The target is a metallopeptidase family protein from Bacillota, or possibly one domain of it.

Target sequence: MNNFPSIDEVHDILDEIAQEIPDVFFKELNQGILLLPEHKLHFESRTRDKLYIMGEYRKSITGRQIIMYYGSFERLYKGMSKERLYEKLKDTLLHEFTHHLESLAGEVGLEVKDSKDLRKYRNRLT

Starting minibinder: NLYSKYFNESLNYFLKIMKKILKRVQKKITNKERITKLLDLFEEMAKEVKKEKDVDKEDVKEVLELIEEIRKKL

Predicted structure:
């Protein structure tokens, strides 16, 4: 048995979560929410203390998008109940929407922090 | 309900970010047309958040008040 939902199952969970978010929050998020199969490690990640990047907000010439890294969730939350995974996906997604607010503020000429404040989690070690 | 608690906590954080942004706009009015669009959008978002259970109603009120204060300066 696979100990983690498939990427298609996680996609369905994310669609369900997205339907709970008011439509106005998606304004100017023209590229939507993208679920990528890969994982991503933060540059401060260590072999015994991995630091996974779970989600990311991007703005480019083609628009704005939220990225969720399936491989990071799979590796960090292997064996986690679907109920707990649902809440972790929702928490990460809503965090990325705060960056959307900051990007929208950038349109009015405010100095937006250029640090890439990626949604990330430390793998637990004893 | 555990799932609704986490959603509301995220919305409360969302409100705090909106307040922070609005306070910065209040201190430096730059482009009236773009600021008007931002205020209209933030107002709509705050009103939607207000509909949710257990969101911080005082933060919603503060967001809406900041929006009106900024509009008076435009």
């Amino acid at each position: 048995m696979n100990n983690f939902p498939s990427i298609d199952e996680v996609h369905d969970i994310l669609d369900e979560i997205a339907q709970e978010i008011p439509d106005v929050f998606f304004k100017e998020l023209n590229q939507g929410i993208l679920l990528l199969p890969e994982h991503k490690l933060h540059f401060e990640s260590r072999t015994r203390d991995k630091l996974y990047i779970m989600g990311e907000y991007r703005k480019s010439i083609t628009g704005r998008q939220i990225i969720m890294y399936y491989g990071s969730f799979e590796r960090l939350y292997k064996g986690m109940s679907k109920e707990r995974l649902y809440e972790k996906l929702k928490d990460t997604l809503l965090h990325e929407f705060t960056h959307h607010l900051e990007s929208l503020a950038g349109e009015v000429g405010l100095e937006v922090k250029d640090s890439k404040d990626l949604r990330k989690y430390r793998n637990r070690l004893t | 309900n555990l799932y609704s608690k986490y959603f509301n906590e995220s919305l409360n954080y969302f409100l705090k970010i909106m307040k922070k942004i609005l306070k910065r706009v209040q201190k430096k009015i730059t482009n009236k047309e773009r600021i008007t669009k931002l205020l209209d959008l933030f107002e709509e978002m705050a009103k939607e958040v207000k509909k949710e259970k257990d969101v911080d109603k005082e933060d919603v009120k503060e967001v809406l008040e900041l929006i009106e204060e900024i509009r008076k300066k435009l």

All structures and binding outcomes here are a model's in silico predictions, not measurements.

## Round 1: Lys16Arg

Q: What does exchanging one basic residue for another, Lys16Arg, do in the binder's first helix?

A: The mutation is favored by the calculation, and this design becomes the incumbent, the best so far. Both side chains are positive, and neither keeps a contact with the target, so the interface does not explain the gain.

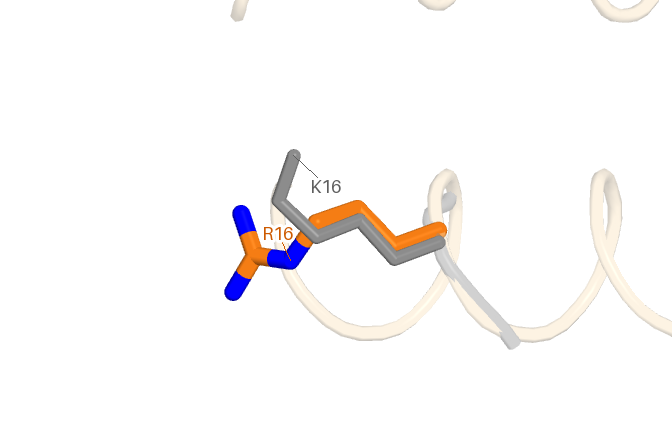
Lys16Arg, with the old side chain gray and the new one orange; target residues, blue in close-ups, are too distant to appear here. In every panel, a dashed line is a polar contact in that particular model; the discussion ignores those that don't recur across predictions.

## Round 2: Ser4Asp/Arg24Asn

Q: How does the incumbent respond to Ser4Asp/Arg24Asn, at opposite ends of helix 1?

A: It becomes a far poorer predicted binder, and the pair is dropped. Binder Ser4 has no lasting contact, but Arg24 lies against target Leu110 and hydrogen bonds to the backbone of Glu111. Asparagine may be too short to do the same. The model cannot place the variant reliably, however, and neither mutation is tested alone.

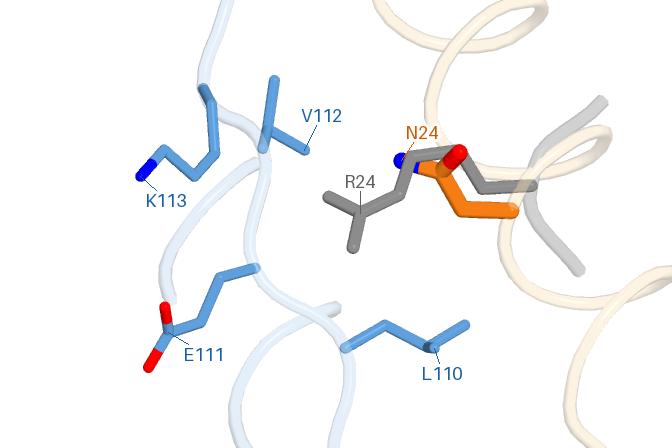
Arg24Asn, with target Leu110, Glu111, Val112 and Lys113.

## Round 3: Ser4Asp/Glu52Met

Q: What if the aspartate comes with a loop mutation instead, as Ser4Asp/Glu52Met?

A: Predicted affinity is higher, and both mutations join the incumbent. Binder position 4 still does not engage the target. Met52 rests on target Pro22, where Glu52 had no stable partner. A nonpolar side chain suits the proline ring and may contribute, though its effect is not isolated. Since Asp4 is tolerated here, Arg24Asn is the likelier cause of the loss in round 2.

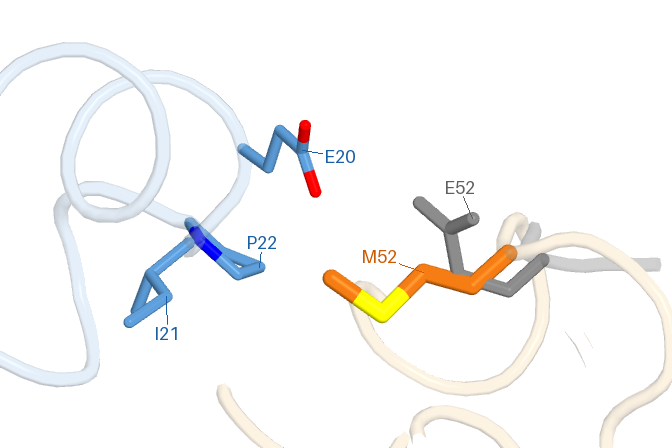
Glu52Met, with target Glu20, Ile21 and Pro22.

## Round 4: Phe14Ala/Leu38Val

Q: Phe14Ala/Leu38Val shrinks a hydrophobic side chain on each of the first two helices. What follows?

A: The pair is strongly disfavored by the calculation and is discarded. Binder Phe14 nestles among target Phe25, Phe97, Thr98 and Leu101, while Leu38 meets target Leu104, Ala105 and Val108. Alanine and valine only graze these patches. Binder Ile17 also loses target Leu101, and Arg24 loses target Leu110. Less buried nonpolar surface is the probable cost, with each mutation's share unknown.

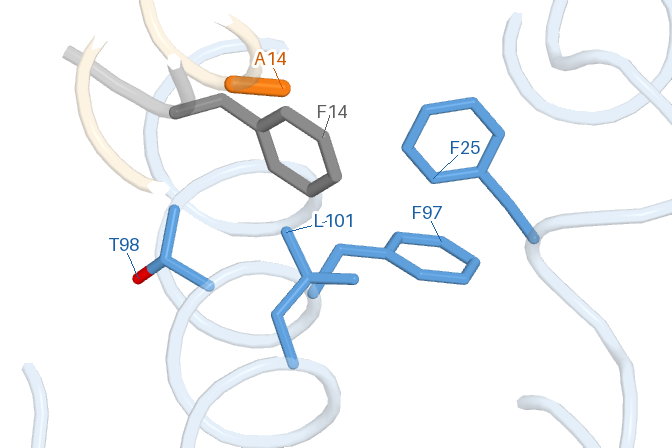
Phe14Ala, with target Phe25, Phe97, Thr98 and Leu101.

## Round 5: Leu38Tyr

Q: How does a larger residue, Leu38Tyr, fare in helix 2?

A: It underperforms badly in silico, so leucine stays. Tyr38 keeps target Ala105 but loses Leu104 and Val108, and the binder shifts, taking its Met18 off target Leu101 and its Arg24 off target Leu110. The long, rigid ring probably does not fit. Together with round 4, this suggests a site sized for leucine.

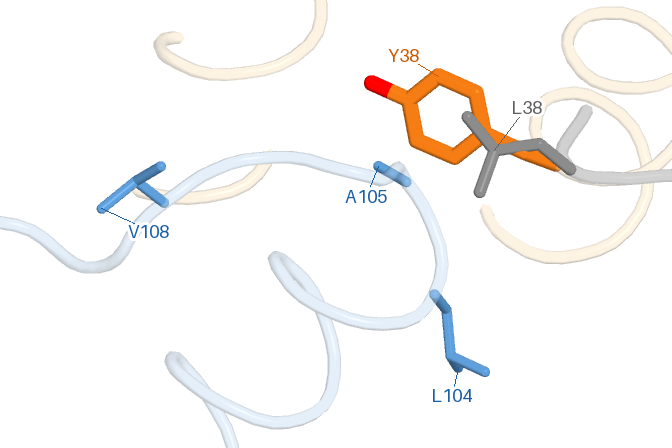
Leu38Tyr, with target Leu104, Ala105 and Val108.

## Round 6: Ser10Leu

Q: Ser10Leu makes a small polar residue in helix 1 larger and hydrophobic. What is the effect?

A: The variant is much less likely to bind, by the model, and is set aside. Binder Ser10 hydrogen bonds to target Asp91 and sits against Leu94. Leucine has no hydroxyl for that bond and may crowd the site, though there is no dependable model of the new complex to confirm this.

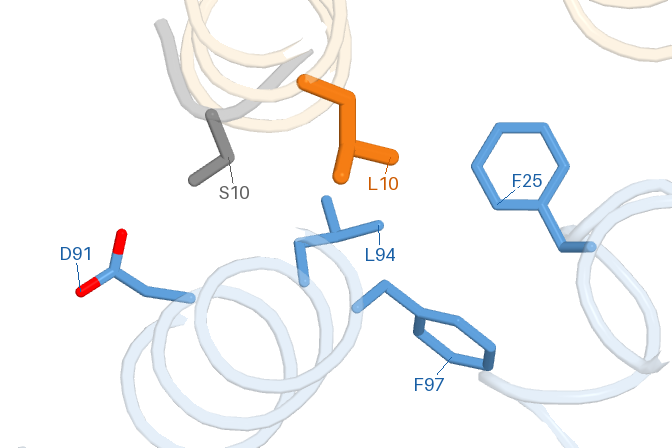
Ser10Leu laid onto the earlier design's pose, with target Phe25, Asp91, Leu94 and Phe97.

## Round 7: Phe7Tyr/Arg34Trp

Q: What comes of Phe7Tyr/Arg34Trp, which adds a hydroxyl to helix 1 and an indole to helix 2?

A: Predicted affinity is lower, and the incumbent stands. Binder Phe7 touches target Lys90 and Leu94, whereas Tyr7 settles on nothing. Trp34 lies against target Glu107 and Val108 but gives up arginine's hydrogen bond to the Glu107 backbone. Binder Ile17 and Arg24 also lose packing. Either mutation could be responsible.

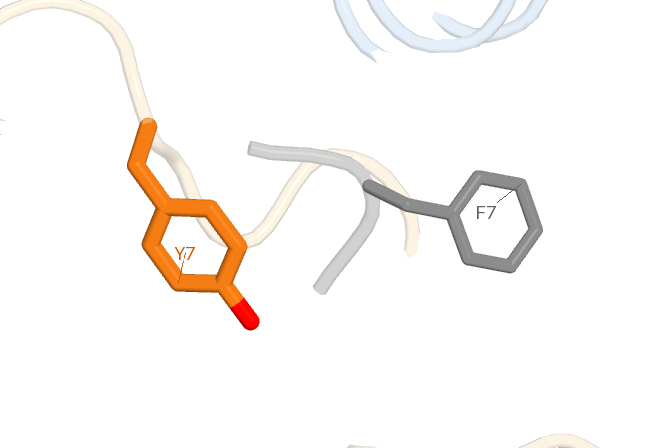
Phe7Tyr, with the old binder laid onto the new pose and no target residue near enough to draw.

## Round 8: Glu9Lys

Q: Does reversing a charge in helix 1 with Glu9Lys matter?

A: Yes, it gives a better predicted binder, which becomes the incumbent. Neither side chain holds on to the target directly. Elsewhere, binder Tyr3 gains a hydrogen bond to target Lys90, and binder Val25 comes against target Leu110. The benefit seems indirect, perhaps because a positive charge better complements the target helix bearing Glu87 and Asp91.

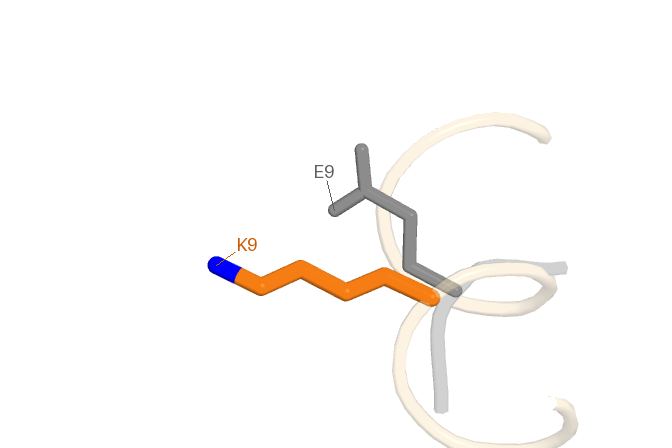
Glu9Lys, with no target residue close enough to show.

## Round 9: Tyr13Thr

Q: What happens when Tyr13Thr replaces a ring in the middle of helix 1 with a short, branched side chain?

A: The calculation disfavors it, and tyrosine is retained. Binder Tyr13 leans on target Thr98, which threonine scarcely reaches, and the bond from binder Tyr3 to target Lys90 disappears. Shorter reach is a plausible cause, as is threonine's weaker tendency to form a helix.

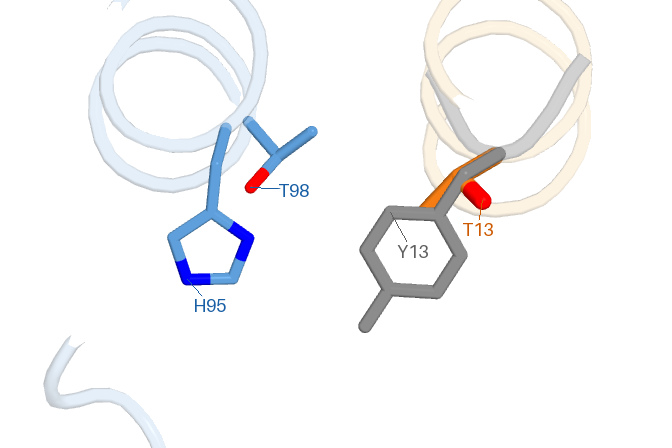
Tyr13Thr, with target His95 and Thr98.

## Round 10: Lys28Leu

Q: Lys28Leu puts a hydrophobic residue in the loop after helix 1. How does it compare?

A: Predicted affinity is far lower, so it is not kept. Leu28 reaches target Val108 and Leu110, where lysine made no persistent contact. Binder Tyr3 picks up target Glu83 and loses its bond to target Lys90. These changes do not readily explain so large a drop, but they show that added packing need not improve a prediction.

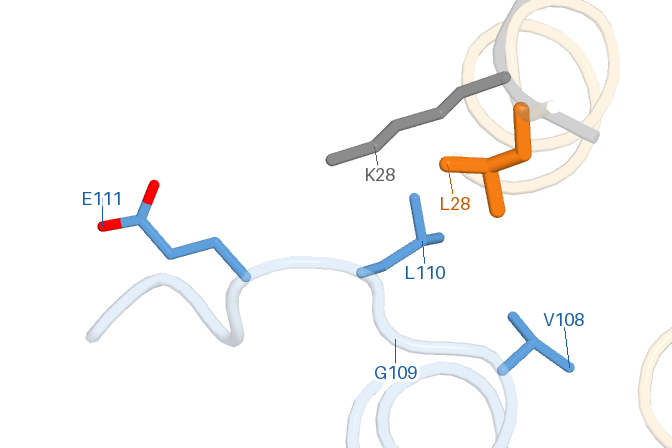
Lys28Leu, with target Val108, Gly109, Leu110 and Glu111.

## Round 11: Tyr6Ala/Ser10Leu

Q: Tyr6Ala/Ser10Leu removes bulk from one turn of helix 1 and adds it to the next. What is the result?

A: This is a much poorer predicted binder, and the incumbent is unchanged. Binder position 6 trades target Glu87 for Lys90. Leu10 touches target Ile21 and Leu94 but lacks the bond to Asp91, while binder Tyr3 loses target Glu87 and its bond to Lys90. The result echoes round 6, although Tyr6Ala may carry its own cost.

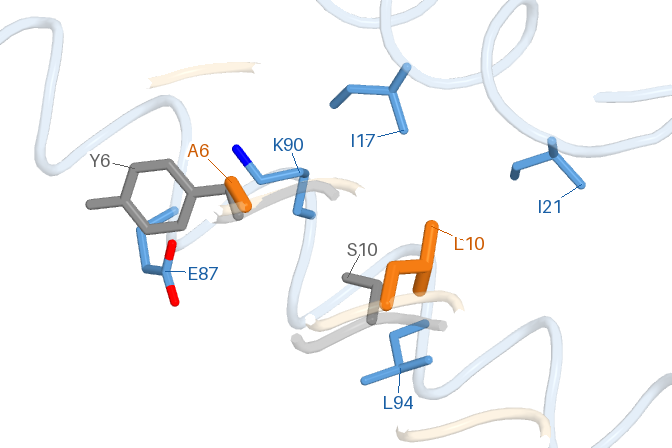
Tyr6Ala/Ser10Leu, with the old binder laid onto the new pose, beside target Ile17, Ile21, Glu87, Lys90 and Leu94.

## Round 12: Ser10Leu/Tyr13Thr

Q: How do two helix 1 mutations already tried separately behave together, as Ser10Leu/Tyr13Thr?

A: The pair underperforms in silico and is dropped. Leu10 meets target Ile21, Lys90 and Leu94, again without the Asp91 bond, and Thr13 contacts target Leu94 instead of Thr98. The loss is milder than for Ser10Leu alone, perhaps because the helix settles differently, though round 6 used an earlier incumbent.

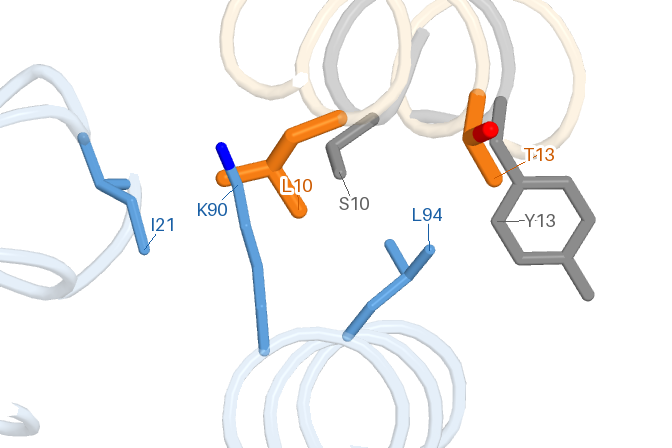
Ser10Leu/Tyr13Thr, with the old binder laid onto the new pose, beside target Ile21, Lys90 and Leu94.

## Round 13: Phe7Ile

Q: What does going from aromatic to aliphatic with Phe7Ile do in helix 1?

A: It makes binding far less likely, by the model, and Phe7 remains. Ile7 keeps target Lys90 but loses Leu94. Binder Tyr6 gains target Lys90 and Asp91, while the hydrogen bonds to them from binder Tyr3 and Ser10 vanish. Isoleucine branches close to the backbone, which may unsettle this polar network.

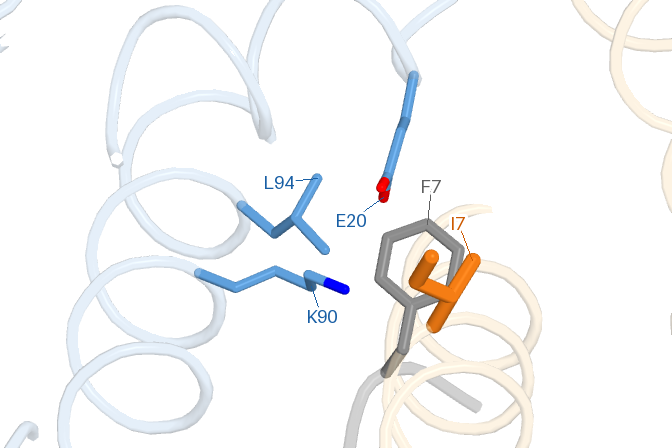
Phe7Ile, with target Glu20, Lys90 and Leu94.

## Round 14: Phe7Lys

Q: And if the same position takes a charge, with Phe7Lys?

A: Predicted affinity is about the same, so the incumbent stays. Lys7 lies along target Glu87, close to the like charge of target Lys90, and binder Tyr3 and Tyr6 lose some contacts. Attraction to Glu87 may offset these costs, and unlike isoleucine, lysine spares the bond from binder Ser10 to target Asp91. Position 7 apparently does not require a ring.

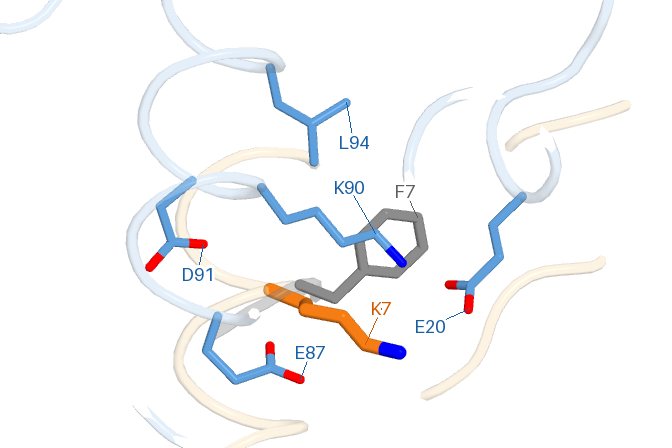
Phe7Lys, with target Glu20, Glu87, Lys90, Asp91 and Leu94.

## Round 15: Leu11Glu

Q: Leu11Glu introduces an acid into helix 1. How does the design fare?

A: It is heavily disfavored by the calculation and is not carried forward. Binder Leu11 only brushes target Leu94, and glutamate finds no partner. Binder Tyr3 loses target Glu87 and its bond to Lys90, and binder Phe7 also leaves Lys90. Leucine may support the binder's own fold or shelter a nonpolar edge where a charge is costly.

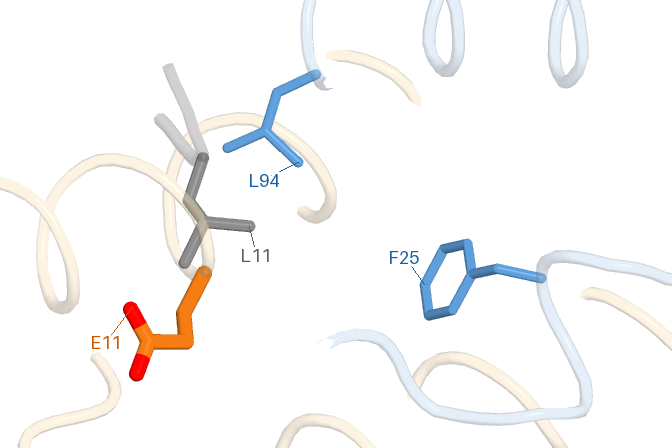
Leu11Glu, with target Phe25 and Leu94.

## Round 16: Phe7Ile/Asp54Lys

Q: What happens when isoleucine at position 7 accompanies a charge reversal in a loop, Phe7Ile/Asp54Lys?

A: The variant underperforms by a wide margin in silico, leaving the incumbent in place. Ile7 touches target Glu20 and Lys90 but not Leu94, and binder position 54 engages the target in neither form. Binder Tyr6 gains a hydrogen bond to target Asp91, but those from Tyr3 and Ser10 are lost. Round 13 suggests that Phe7Ile is enough to explain the drop.

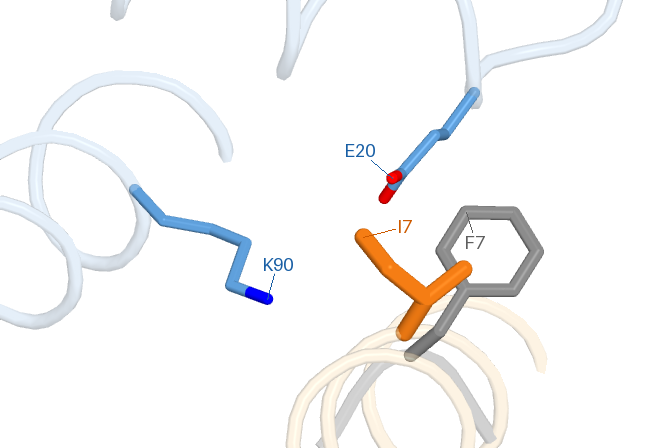
Phe7Ile, with the old binder laid onto the new pose, beside target Glu20 and Lys90.

## Round 17: Leu2Met/Phe14Met

Q: How does helix 1 take two methionines, Leu2Met/Phe14Met?

A: Predicted affinity is much lower, and neither is adopted. Met2 loses leucine's faint contact with target Glu87. Met14 keeps target Phe25, Phe97 and Leu101 but loses Thr98, and binder Tyr3 no longer bonds to target Lys90. A flexible chain probably fills this aromatic pocket less well than a ring, consistent with round 4, though neither round changes Phe14 alone.

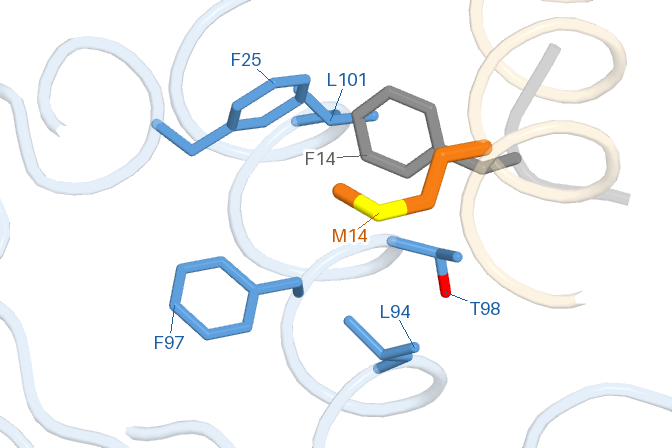
Phe14Met, with target Phe25, Leu94, Phe97, Thr98 and Leu101.

## What the predictions favor

The best design is the incumbent from round 8. It carries Ser4Asp/Glu9Lys/Lys16Arg/Glu52Met and is a far better predicted binder than the start, with a confidently modelled interface.

Final sequence: NLYDKYFNKSLNYFLRIMKKILKRVQKKITNKERITKLLDLFEEMAKEVKKMKDVDKEDVKEVLELIEEIRKKL

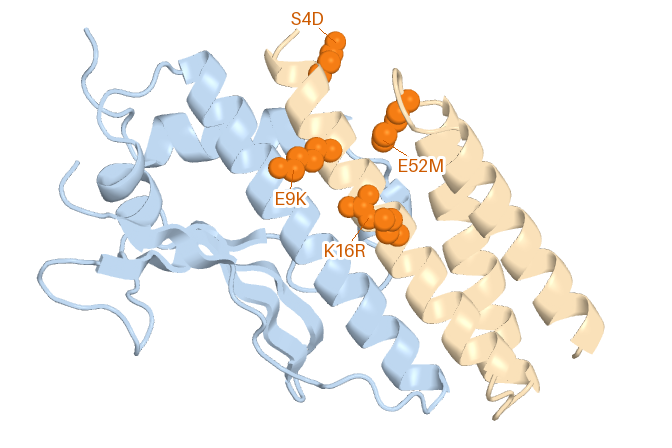
The final complex, with the target pale blue, the binder pale orange and the side chains that differ from the start as orange spheres.

The predictions favor a closely fitted hydrophobic center. On the binder, that means an aromatic ring at 14 for target Phe25, Phe97, Thr98 and Leu101, leucine at 38 for target Leu104, Ala105 and Val108, and tyrosine's reach at 13 for target Thr98. Binder Ile17, Met18, Ile21, Phe42 and Met45 surround target Leu101, though they are never varied.

Around this center, the favored design makes hydrogen bonds from a small Ser10 to target Asp91, from Tyr3 to target Lys90, and from the long Arg24 and Arg34 to the target backbone at Glu111 and Glu107. The gains come at the periphery, with lysine at binder position 9, arginine at 16, and Asp4 paired with a methionine at 52 that covers target Pro22.

Binder position 7 accepts phenylalanine or lysine, but isoleucine is disfavored. The predictions also argue against leucine at 10 or 28, an acid at 11, a short side chain at 13 and tyrosine at 38. Less certainly, since the evidence comes from paired mutations, they discourage shrinking Leu38 or replacing Phe14, Arg24 or Arg34.